Target, a bacterial HIT family hydrolase: MEYQPDNIFAKILRNEAPSYKIYEDDATYVMMDIMPESRGHLLVLPKEGAVNIFDISDEAIAACAKTCKKIAPALMKATKADGLIISQFNHAPAGQTVFHLHCHLVPVYEGQSRQSHGRVAADADELQALAKEIASYIE
Starting design, an 83-residue minibinder: MTLQEKARFLLEELREDVREGAEGREKLSLEELAEIAFAALEEAAEEYPDDPEIQILARAFLSNPGGAMHEAFYFYEEEKASQ

The two are predicted to dock like this:
């Protein structure tokens, strides 16, 4: 599959589309998922234009992993979650819908099931407040 | 049409539905945008029942809706900026 630079995540990285930004460095971008599986579901994107695991450079995927590690404590503190799932999908049959690599960080709360159906959008004010709180805990 | 061209087609249908839903409205919530996005994807799946690539794409979007929702949000912000 050829990388298409007009995908929505590429537009977000170029500041051409809106997002609830949490963190950014030279290699990665972190934002809220606006159709969360659980409260605090966020995405880590490489700035490198790669479709998925099969065409990303070693350096860019390593940077994503380091950013996941950096963000996870702040996310857990802000949400008071009991656990965390980190996942990354490759190709549509596996659930990939935007063809720019992204890692999901999904908080897990004891006694709650994930909302895998994703029919309920997050409230915009709650997303903005939560993004700000997560960002405030990043070291 | 390639898989990427079919994905683009579905996104253009979504863009039109968002524009129509926002027409004459002062504000749409993210929940209202999600309702528009899911309706558009479900309609596409119903319109092309024998296209396996459209079925795969629609199923992926409906089970992992963040991507479609980010697109809807982008189209909505574009429409608001043009009013």
């Amino acid at each position: 599959m050829e990388y298409q630079p007009d995908n929505i995540f590429a537009k977000i990285l170029r500041n051409e589309a809106p997002s609830y930004k949490i963190y950014e460095d030279d290699a990665t971008y972190v934002m809220m998922d606006i159709m969360p599986e659980s409260r605090g579901h966020l995405l880590v994107l490489p700035k490198e234009g790669a479709v998925n695991i099969f065409d990303i450079s070693d350096e860019a995927i390593a940077a994503c992993a380091k950013t996941c590690k950096k963000i996870a404590p702040a996310l857990m503190k802000a949400t008071k979650a009991d656990g965390l799932i980190i996942s990354q999908f490759n190709h549509a049959p596996a659930g990939q819908t935007v063809f720019h690599l992204h890692c999901h960080l999904v908080p897990v709360y004891e006694g709650q099931s994930r909302q895998s159906h994703g029919r309920v959008a997050a409230d915009a004010d709650e997303l903005q407040a939560l993004a700000k709180e997560i960002a405030s805990y990043i070291e | 049409m390639t898989l990427q061209e079919k994905a683009r087609f579905l996104l253009e249908e979504l863009r039109e539905d968002v524009r129509e839903g926002a027409e004459g409205r002062e504000k749409l919530s993210l929940e209202e945008l999600a309702e528009i996005a899911f309706a558009a994807l479900e309609e596409a799946a119903e319109e092309y029942p024998d296209d396996p690539e459209i079925q795969i794409l629609a199923r992926a979007f409906l089970s992992n809706p963040g991507g479609a929702m980010h697109e809807a949000f982008y189209f909505y912000e574009e429409e608001k900026a043009s009013q």

HIT proteins are named for a histidine triad motif, and many act on nucleotides. The binder meets this one with four helices. Helix 1 lies near the target's M1, E2 and Q4; helix 2 near M35, R119 and A124; helix 3 near A92, P93 and T97. Helix 4 runs past I8, F9, K11, P18, Y20, M31 and I34, and the loop before it reaches G95.

Everything here, from the structures to the effects on binding, is computed; none of it has been measured. Mutations are always in the binder. Each step starts from the reference, the best design so far, and a step's mutations are carried forward only if they replace it.

Step 1: G67S, F73M, Y74K

All three sites are on helix 4. G67 lightly touches the target's I8, T97 and V98; F73 packs against P18, Y20 and I34; Y74 covers I8, K11 and A17. Can this helix exchange two aromatics for a flexible M and a charged K?

Result: The set is predicted to be strongly damaging, and the starting design remains the reference. The model gives no reliable placement for the new side chains. One possible factor is K74, which would bring a positive charge toward the target's K11, but the three changes cannot be separated.

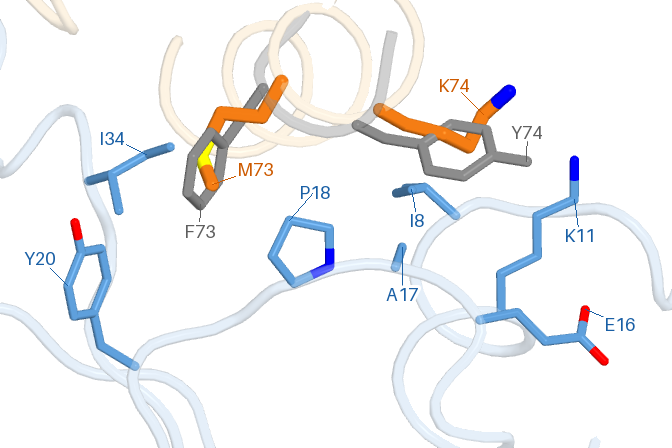
Y74K and F73M near the target's I8, K11, A17, P18, Y20 and I34, with the old side chains gray, the new ones orange and the target's residues blue. Here and below, any dashes link polar atoms that lie close in one sampled model; some don't hold up in repeat predictions, and the text doesn't count them.

Step 2: N64K

N64 sits in the loop before helix 4, where its side chain hydrogen-bonds to the backbone of the target's G95. Will a longer, charged side chain do here?

Result: Predicted affinity is far lower, and the reference is unchanged. This mutation is alone, so the loss belongs to it. No dependable pose shows why; perhaps K cannot make up for the contact N provides.

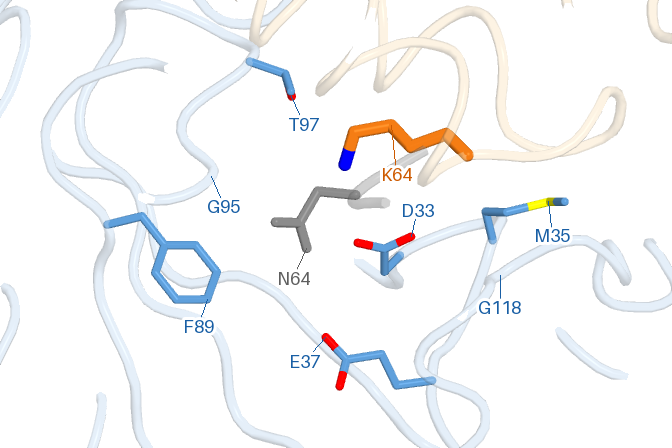
N64K laid onto the earlier design's pose, near the target's F89, G95 and T97.

Step 3: F73Y, E77L

F73 packs on the target's P18, Y20 and I34, and E77, a turn further along helix 4, packs on P18. What happens if F73 gains a hydroxyl and E77 becomes greasy?

Result: The pair is predicted to be harmless, with no real change, so the reference stays. Y73 keeps P18 and I34 but loses Y20, while L77 still packs on P18. Y73 remains aromatic, which may be why little changes.

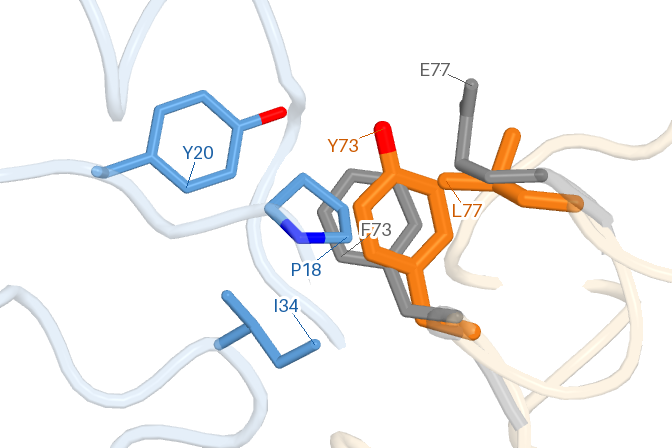
F73Y and E77L beside the target's P18, Y20 and I34.

Step 4: H70F

H70, in the middle of helix 4, packs on the target's F9, M31 and I34. Is a purely hydrophobic ring better placed here than a polar one?

Result: This mutation is computed to be favorable, and H70F joins the reference. F70 touches I8, F9, I12, M31, D33, I34 and L43, a mostly hydrophobic group that probably suits a nonpolar ring better. The binder's Q4 also gains a hydrogen bond to the target's Q4.

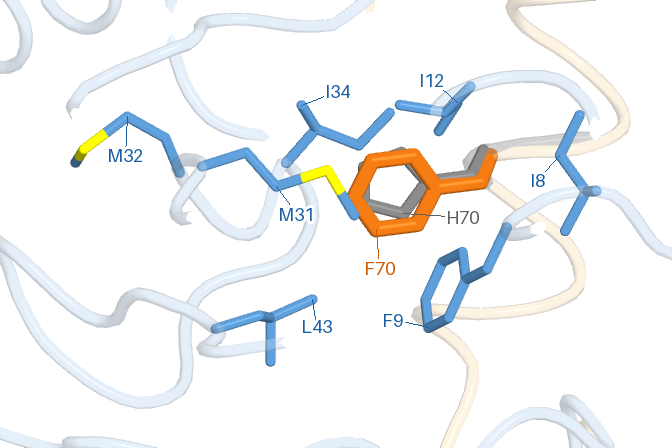
H70F among the target's I8, F9, I12, M31, I34 and L43.

Step 5: F61A, S63R, E71Y

On helix 3, F61 packs on the target's T97 and S63 has no steady contact. On helix 4, E71 packs on I8. Does it pay to trim one aromatic and add another elsewhere?

Result: Predicted affinity is higher, and all three mutations are carried forward. Y71 packs on I8 and its side chain hydrogen-bonds to I8's backbone. A61 and R63 make only light contact, with T97 and P93. Y71's added contact is a plausible source of the gain, but the step does not isolate it.

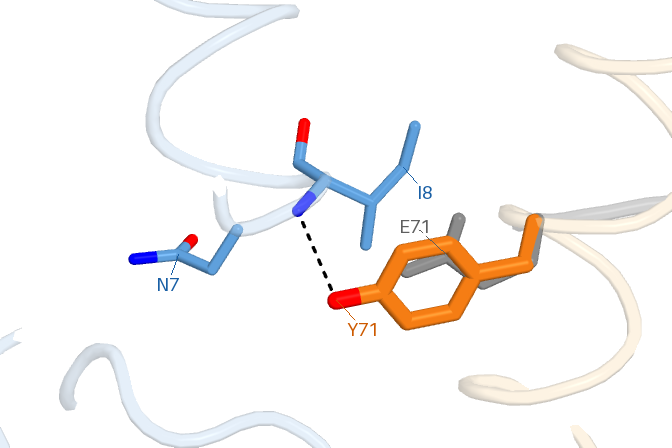
E71Y beside the target's N7 and I8.

Step 6: G66S, F73W

G66, at the start of helix 4, brushes the target's D33 and M35. F73 still packs on P18, Y20 and I34. Can a small hydroxyl and a larger aromatic improve the two ends of this contact?

Result: The pair is predicted to be advantageous and enters the reference. S66 hydrogen-bonds to D33, and W73 keeps F73's contacts while adding S19. W's larger aromatic surface may help, though S66 could equally be responsible.

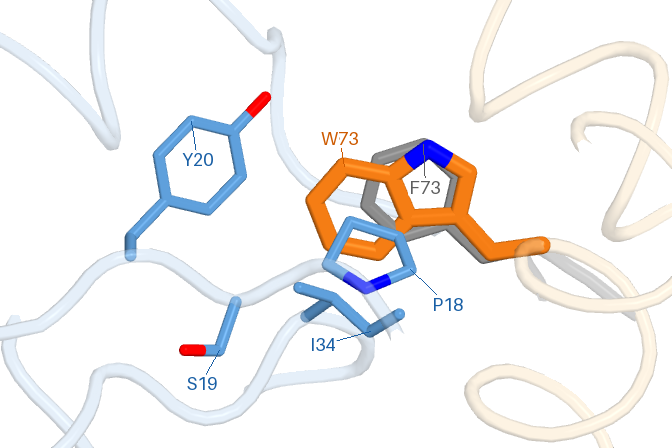
F73W against the target's P18, S19, Y20 and I34.

Step 7: E31D, A60I, L62F

E31 on helix 2 lightly touches the target's A121. On helix 3, A60 packs on A92 and L62 grazes H117. Is there room for more bulk on helix 3?

Result: The set is computed to be unfavorable, and the reference stands. I60 still packs on A92, and F62 only grazes R119. Elsewhere, the binder's Q4 loses M1 and the backbone of E2, and I56 loses A92. The extra bulk may disturb the fit, but the mutations are not separated.

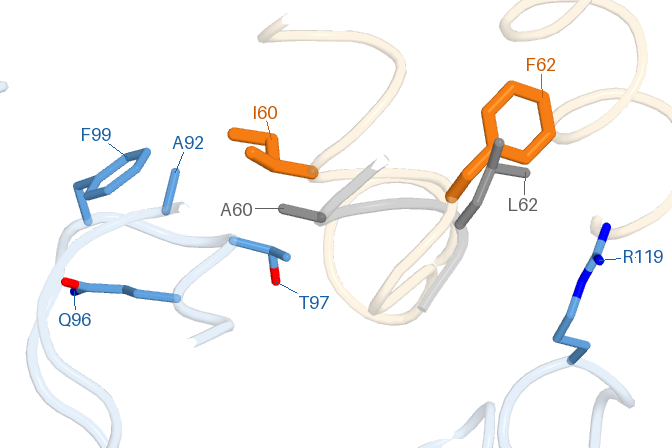
A60I and L62F near the target's A92, T97, F99 and R119.

Step 8: I56V, F70M, W73F

I56 on helix 3 packs on the target's A92 and P93. F70 fills the group formed by I8, F9, I12, M31, I34 and L43, and W73 covers P18, S19, Y20 and I34. Do slimmer or more flexible hydrophobic residues serve as well?

Result: Together they are predicted to be severely harmful, so none is kept. V56 holds both its contacts, M70 loses I12 and L43, and F73 loses S19. Reduced aromatic surface on helix 4 fits the drop, though the share of each mutation is unknown.

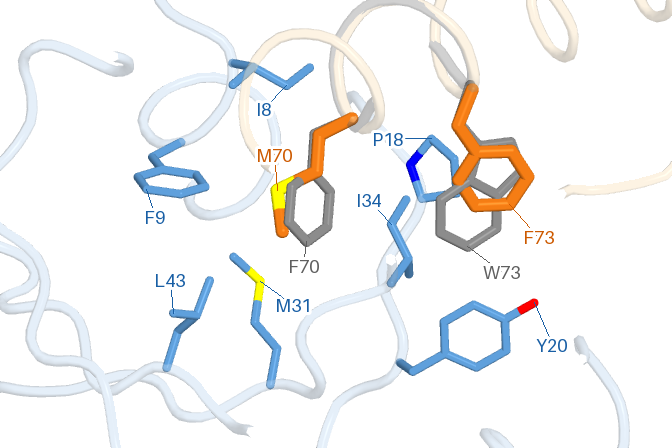
F70M and W73F near the target's I8, F9, P18, Y20, M31, I34 and L43.

Step 9: R8K, F38H

R8 on helix 1 hydrogen-bonds to the target's Q4, and F38 on helix 2 packs on M35 and R119. Can one positive charge stand in for another, and a polar ring for a greasy one?

Result: The pair is predicted to be tolerated, with affinity about level, and the reference is kept. K8 retains the bond to Q4. H38 loses M35 and only grazes R119, so F38's packing seems to matter little in this pairing.

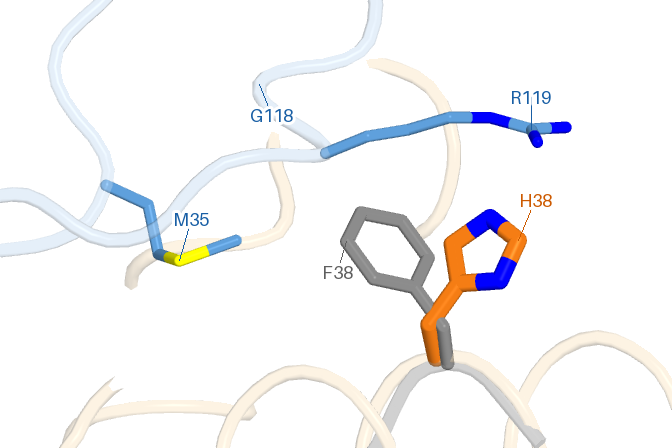
F38H near the target's M35 and R119.

Step 10: I56L, L57F, F70S

I56 packs on the target's A92 and P93, its neighbor L57 lightly touches A92 and F99, and F70 sits among I8, F9, I12, M31, I34 and L43. Could a larger ring at 57 offset a small polar residue at 70?

Result: Predicted affinity is lower, and the reference does not change. F57 packs on T97 and F99, but L56 loses A92 and S70 keeps only I8. Putting a small polar side chain among hydrophobic residues is a likely cost, though not one this trio can prove.

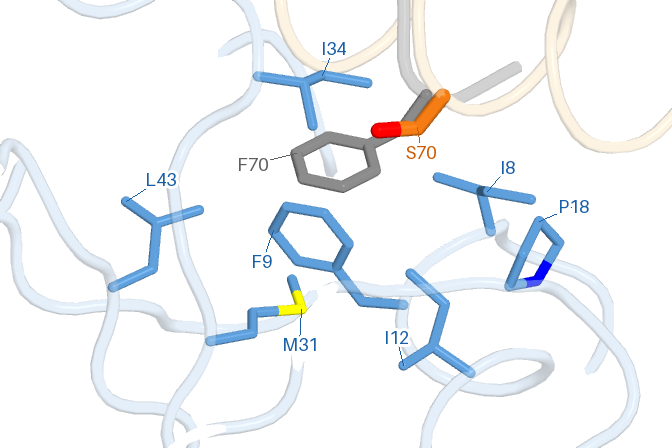
F70S among the target's I8, F9, I12, M31, I34 and L43.

Step 11: Q4L

Q4 on helix 1 packs on the target's M1 and Q4, and its side chain hydrogen-bonds to that Q4 and to the backbone of E2. Are these polar contacts needed?

Result: The mutation is predicted to be harmless, leaving affinity about where it was, and the reference stays. L4 packs on M1 and Q4 without the hydrogen bonds. Retained packing may compensate for them at this edge.

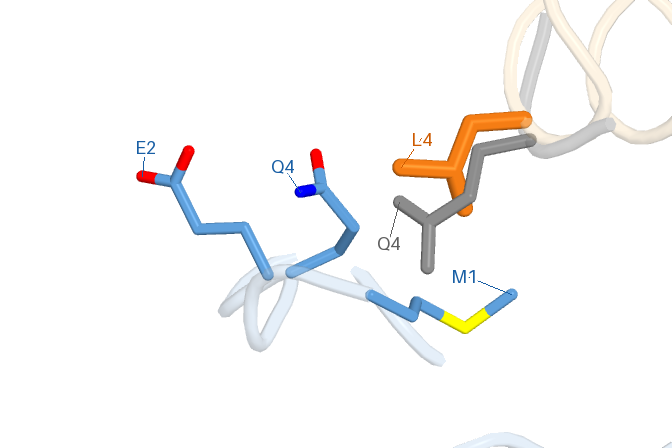
Q4L beside the target's M1, E2 and Q4.

Step 12: A7E, E31R, N64Y

A7 on helix 1 has no steady contact, E31 on helix 2 brushes the target's A121, and N64 hydrogen-bonds to the backbone of G95. What if the loop presents an aromatic ring instead?

Result: The trio is computed to be favorable and becomes part of the reference. Y64 packs on F89 and G95, E7 packs on F99, and the binder's L57 now packs on F99 too. R31 still only brushes A121. An aromatic ring at 64 can stack against F89, a reasonable but unisolated explanation.

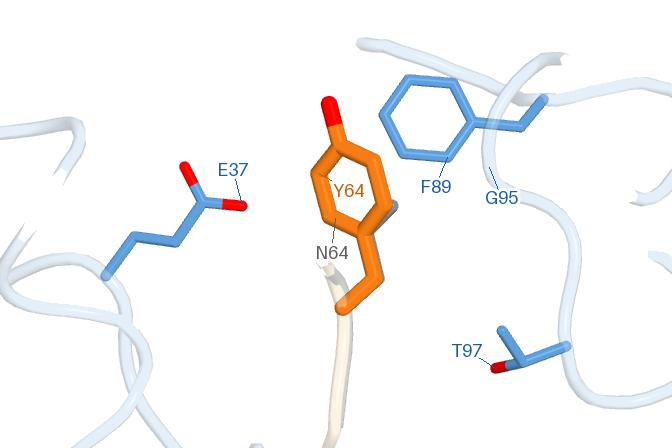
N64Y near the target's F89, G95 and T97.

Step 13: A22S, M69L, E79I

M69 on helix 4 packs on the target's I34 and M35. A22 and E79 have no steady contact. Does this mix of one contact residue and two bystanders matter?

Result: Predicted affinity is neither higher nor lower to any real degree, and the reference remains. L69 keeps I34 and M35, and the other two still touch nothing steadily. One hydrophobic side chain appears to replace the other.

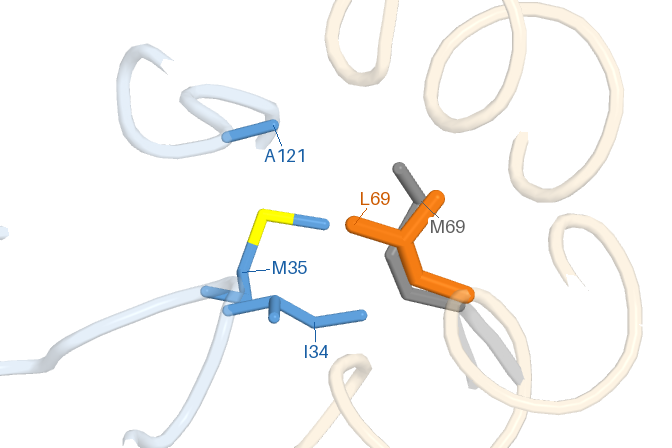
M69L against the target's I34 and M35.

Step 14: R31K, Y74G

R31 brushes the target's A121, while Y74 packs on I8, K11 and A17. How much does Y74's ring contribute?

Result: The pair is predicted to be tolerated, with little change, and the reference holds. G74 only grazes I8 and P18, while the binder's E77 now packs on P18 and F70 on D33. These small gains may cover the loss.

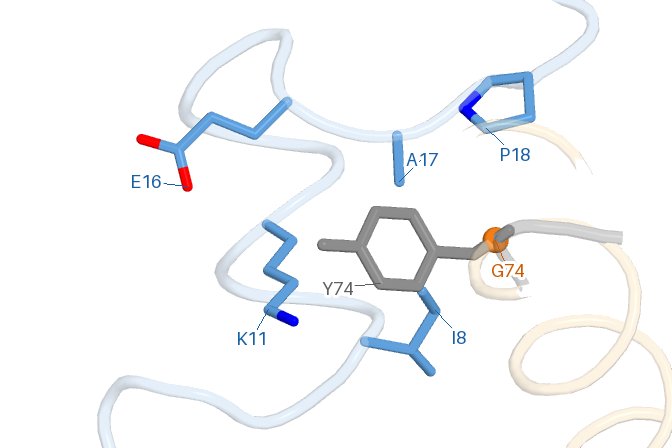
Y74G near the target's I8, K11, A17 and P18.

Step 15: R8D, R31K, S66G

R8 hydrogen-bonds to the target's Q4, R31 brushes A121, and S66 hydrogen-bonds to D33. What follows from reversing the charge at 8 and removing the hydroxyl at 66?

Result: The set is predicted to be damaging, and the reference is unaltered. D8 has no steady contact, and G66 only brushes D33 and M35. The binder's Q4 and Y71 lose contacts as well. D8 puts a negative charge near the target's acidic D6, a possible penalty, but S66G may also contribute.

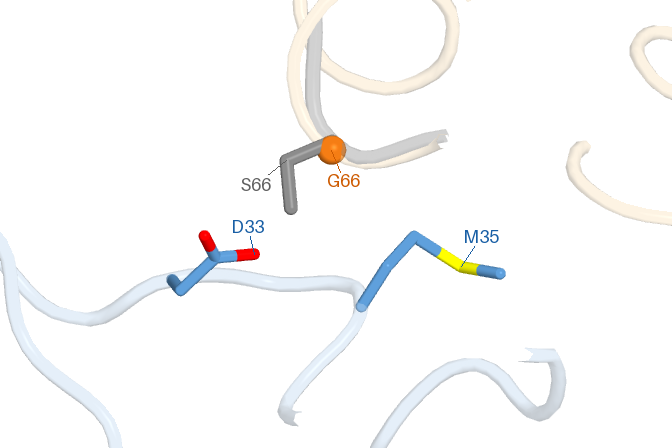
S66G near the target's D33 and M35.

Step 16: Q4N, Y71E, Y74G

Q4 packs on the target's M1 and Q4 and bonds to the backbone of E2. Y71 packs on N7 and I8 and bonds to I8's backbone. Y74 covers I8, K11 and A17. Can all three be cut back at once?

Result: Predicted affinity is far lower, and nothing is carried forward. N4 keeps only Q4, E71 keeps only its packing on I8, and G74 makes light contact. Since Y74G is tolerated in step 14, suspicion leans toward the other two mutations or the combination.

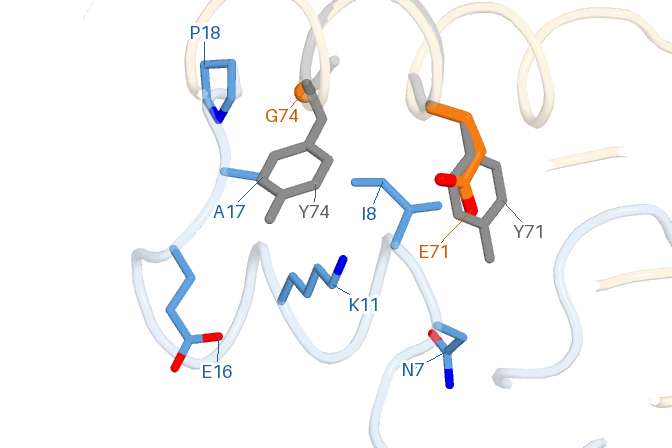
Y74G and Y71E near the target's N7, I8, K11 and A17.

Step 17: R63S, W73L

R63 on helix 3 brushes the target's R119, and W73 packs on P18, S19, Y20 and I34. Is a greasy side chain without a ring enough at 73?

Result: The pair is computed to be unfavorable, and the reference stays put. L73 keeps P18 and I34 but loses S19 and Y20, whereas S63 gains a hydrogen bond from its backbone to H117. The smaller, non-aromatic L73 is the likelier cause, without being proven.

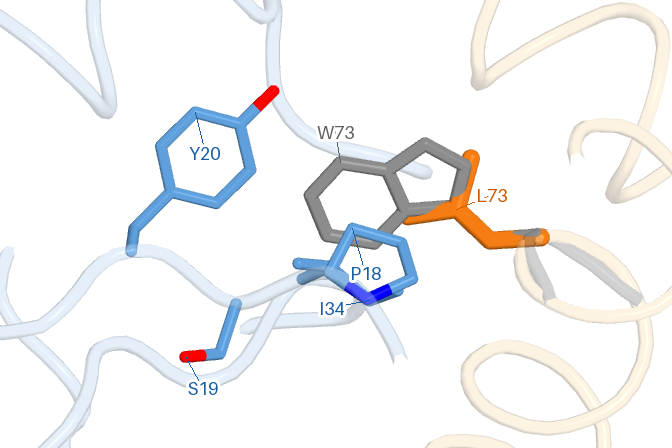
W73L beside the target's P18, S19, Y20 and I34.

Step 18: M69L

M69 packs on the target's I34 and M35. What does this mutation do by itself?

Result: It is predicted to be harmless, essentially neutral, so the reference is retained. L69 holds the same two residues. The binder's L62 loses its backbone hydrogen bond to R119, while R63 and P65 pick up packing on H117 and G118. Similar hydrophobic character probably explains the tolerance.

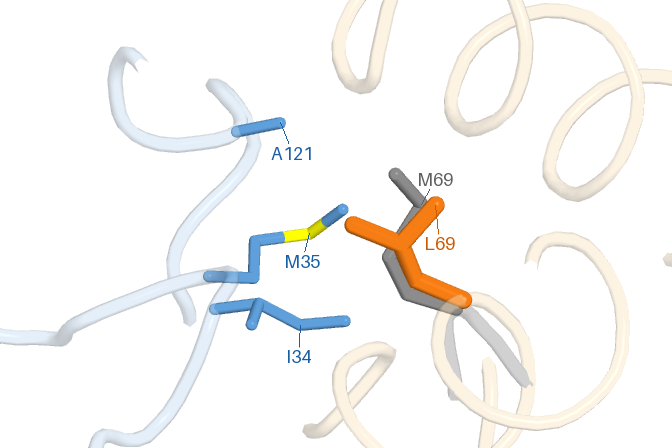
M69L on its own, against the target's I34 and M35.

Step 19: E7Q, R8S, E77M

E7 packs on the target's F99, R8 hydrogen-bonds to Q4, and E77 lightly touches P18. Are these charges doing necessary work?

Result: The trio is predicted to be tolerated, with affinity about the same, and the reference is not replaced. Q7 still packs on F99 and its side chain bonds to the backbone of T97; M77 packs on P18; S8 touches nothing steadily. New contacts may balance the lost one.

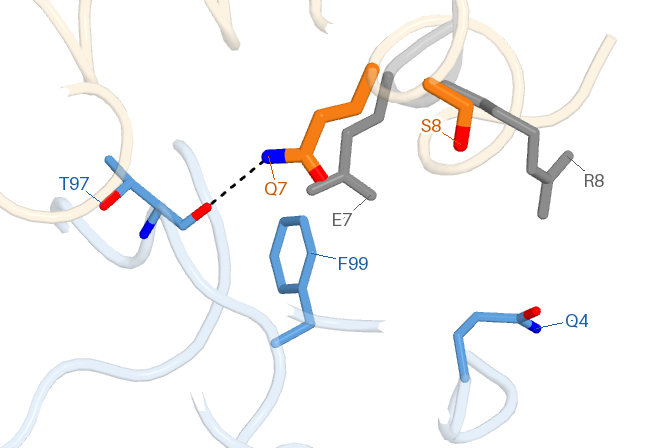
E7Q and R8S near the target's Q4, T97 and F99.

What this target wants

The best design is the reference set in step 12, with predicted affinity far higher than the starting design's: MTLQEKERFLLEELREDVREGAEGREKLSLRELAEIAFAALEEAAEEYPDDPEIQILARAALRYPSGAMFYAWYFYEEEKASQ

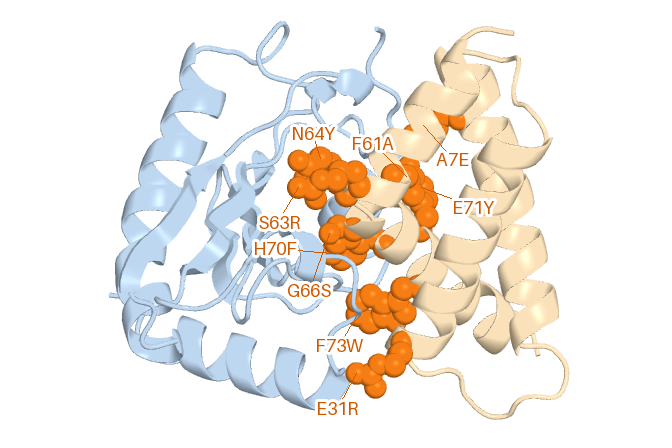
The whole final complex, with the target pale blue, the binder pale orange and the side chains that differ from the start as orange spheres.

The predictions favor a helix 4 that presents aromatic residues. Position 70 carries the clearest lesson: F beats H when changed alone, and the sets containing M or S there do worse. It wants a nonpolar ring among the target's I8, F9, I12, M31, I34 and L43. Position 73 also seems to want a ring, with W favored beside P18, S19, Y20 and I34; the sets that put M or L there lose ground. Y is favored at 71, by I8, though always tested in company.

At 64, K is clearly to be avoided, while Y, near F89 and G95, arrives with a gain it shares with two other mutations. At 66, S can hydrogen-bond to D33, and its value is likewise suggested rather than isolated.

Other positions are more forgiving. M or L serves at 69, and Q or L at 4. Y74 can become G in one pairing, and F38 can become H in another. Position 8 accepts K or S in mixed sets, but D appears only in a losing one. On helix 3, extra bulk at 60 and 62 is best treated with caution. Overall, the predictions favor keeping broad aromatic contact along helix 4 and avoiding small, polar or charged replacements at its center.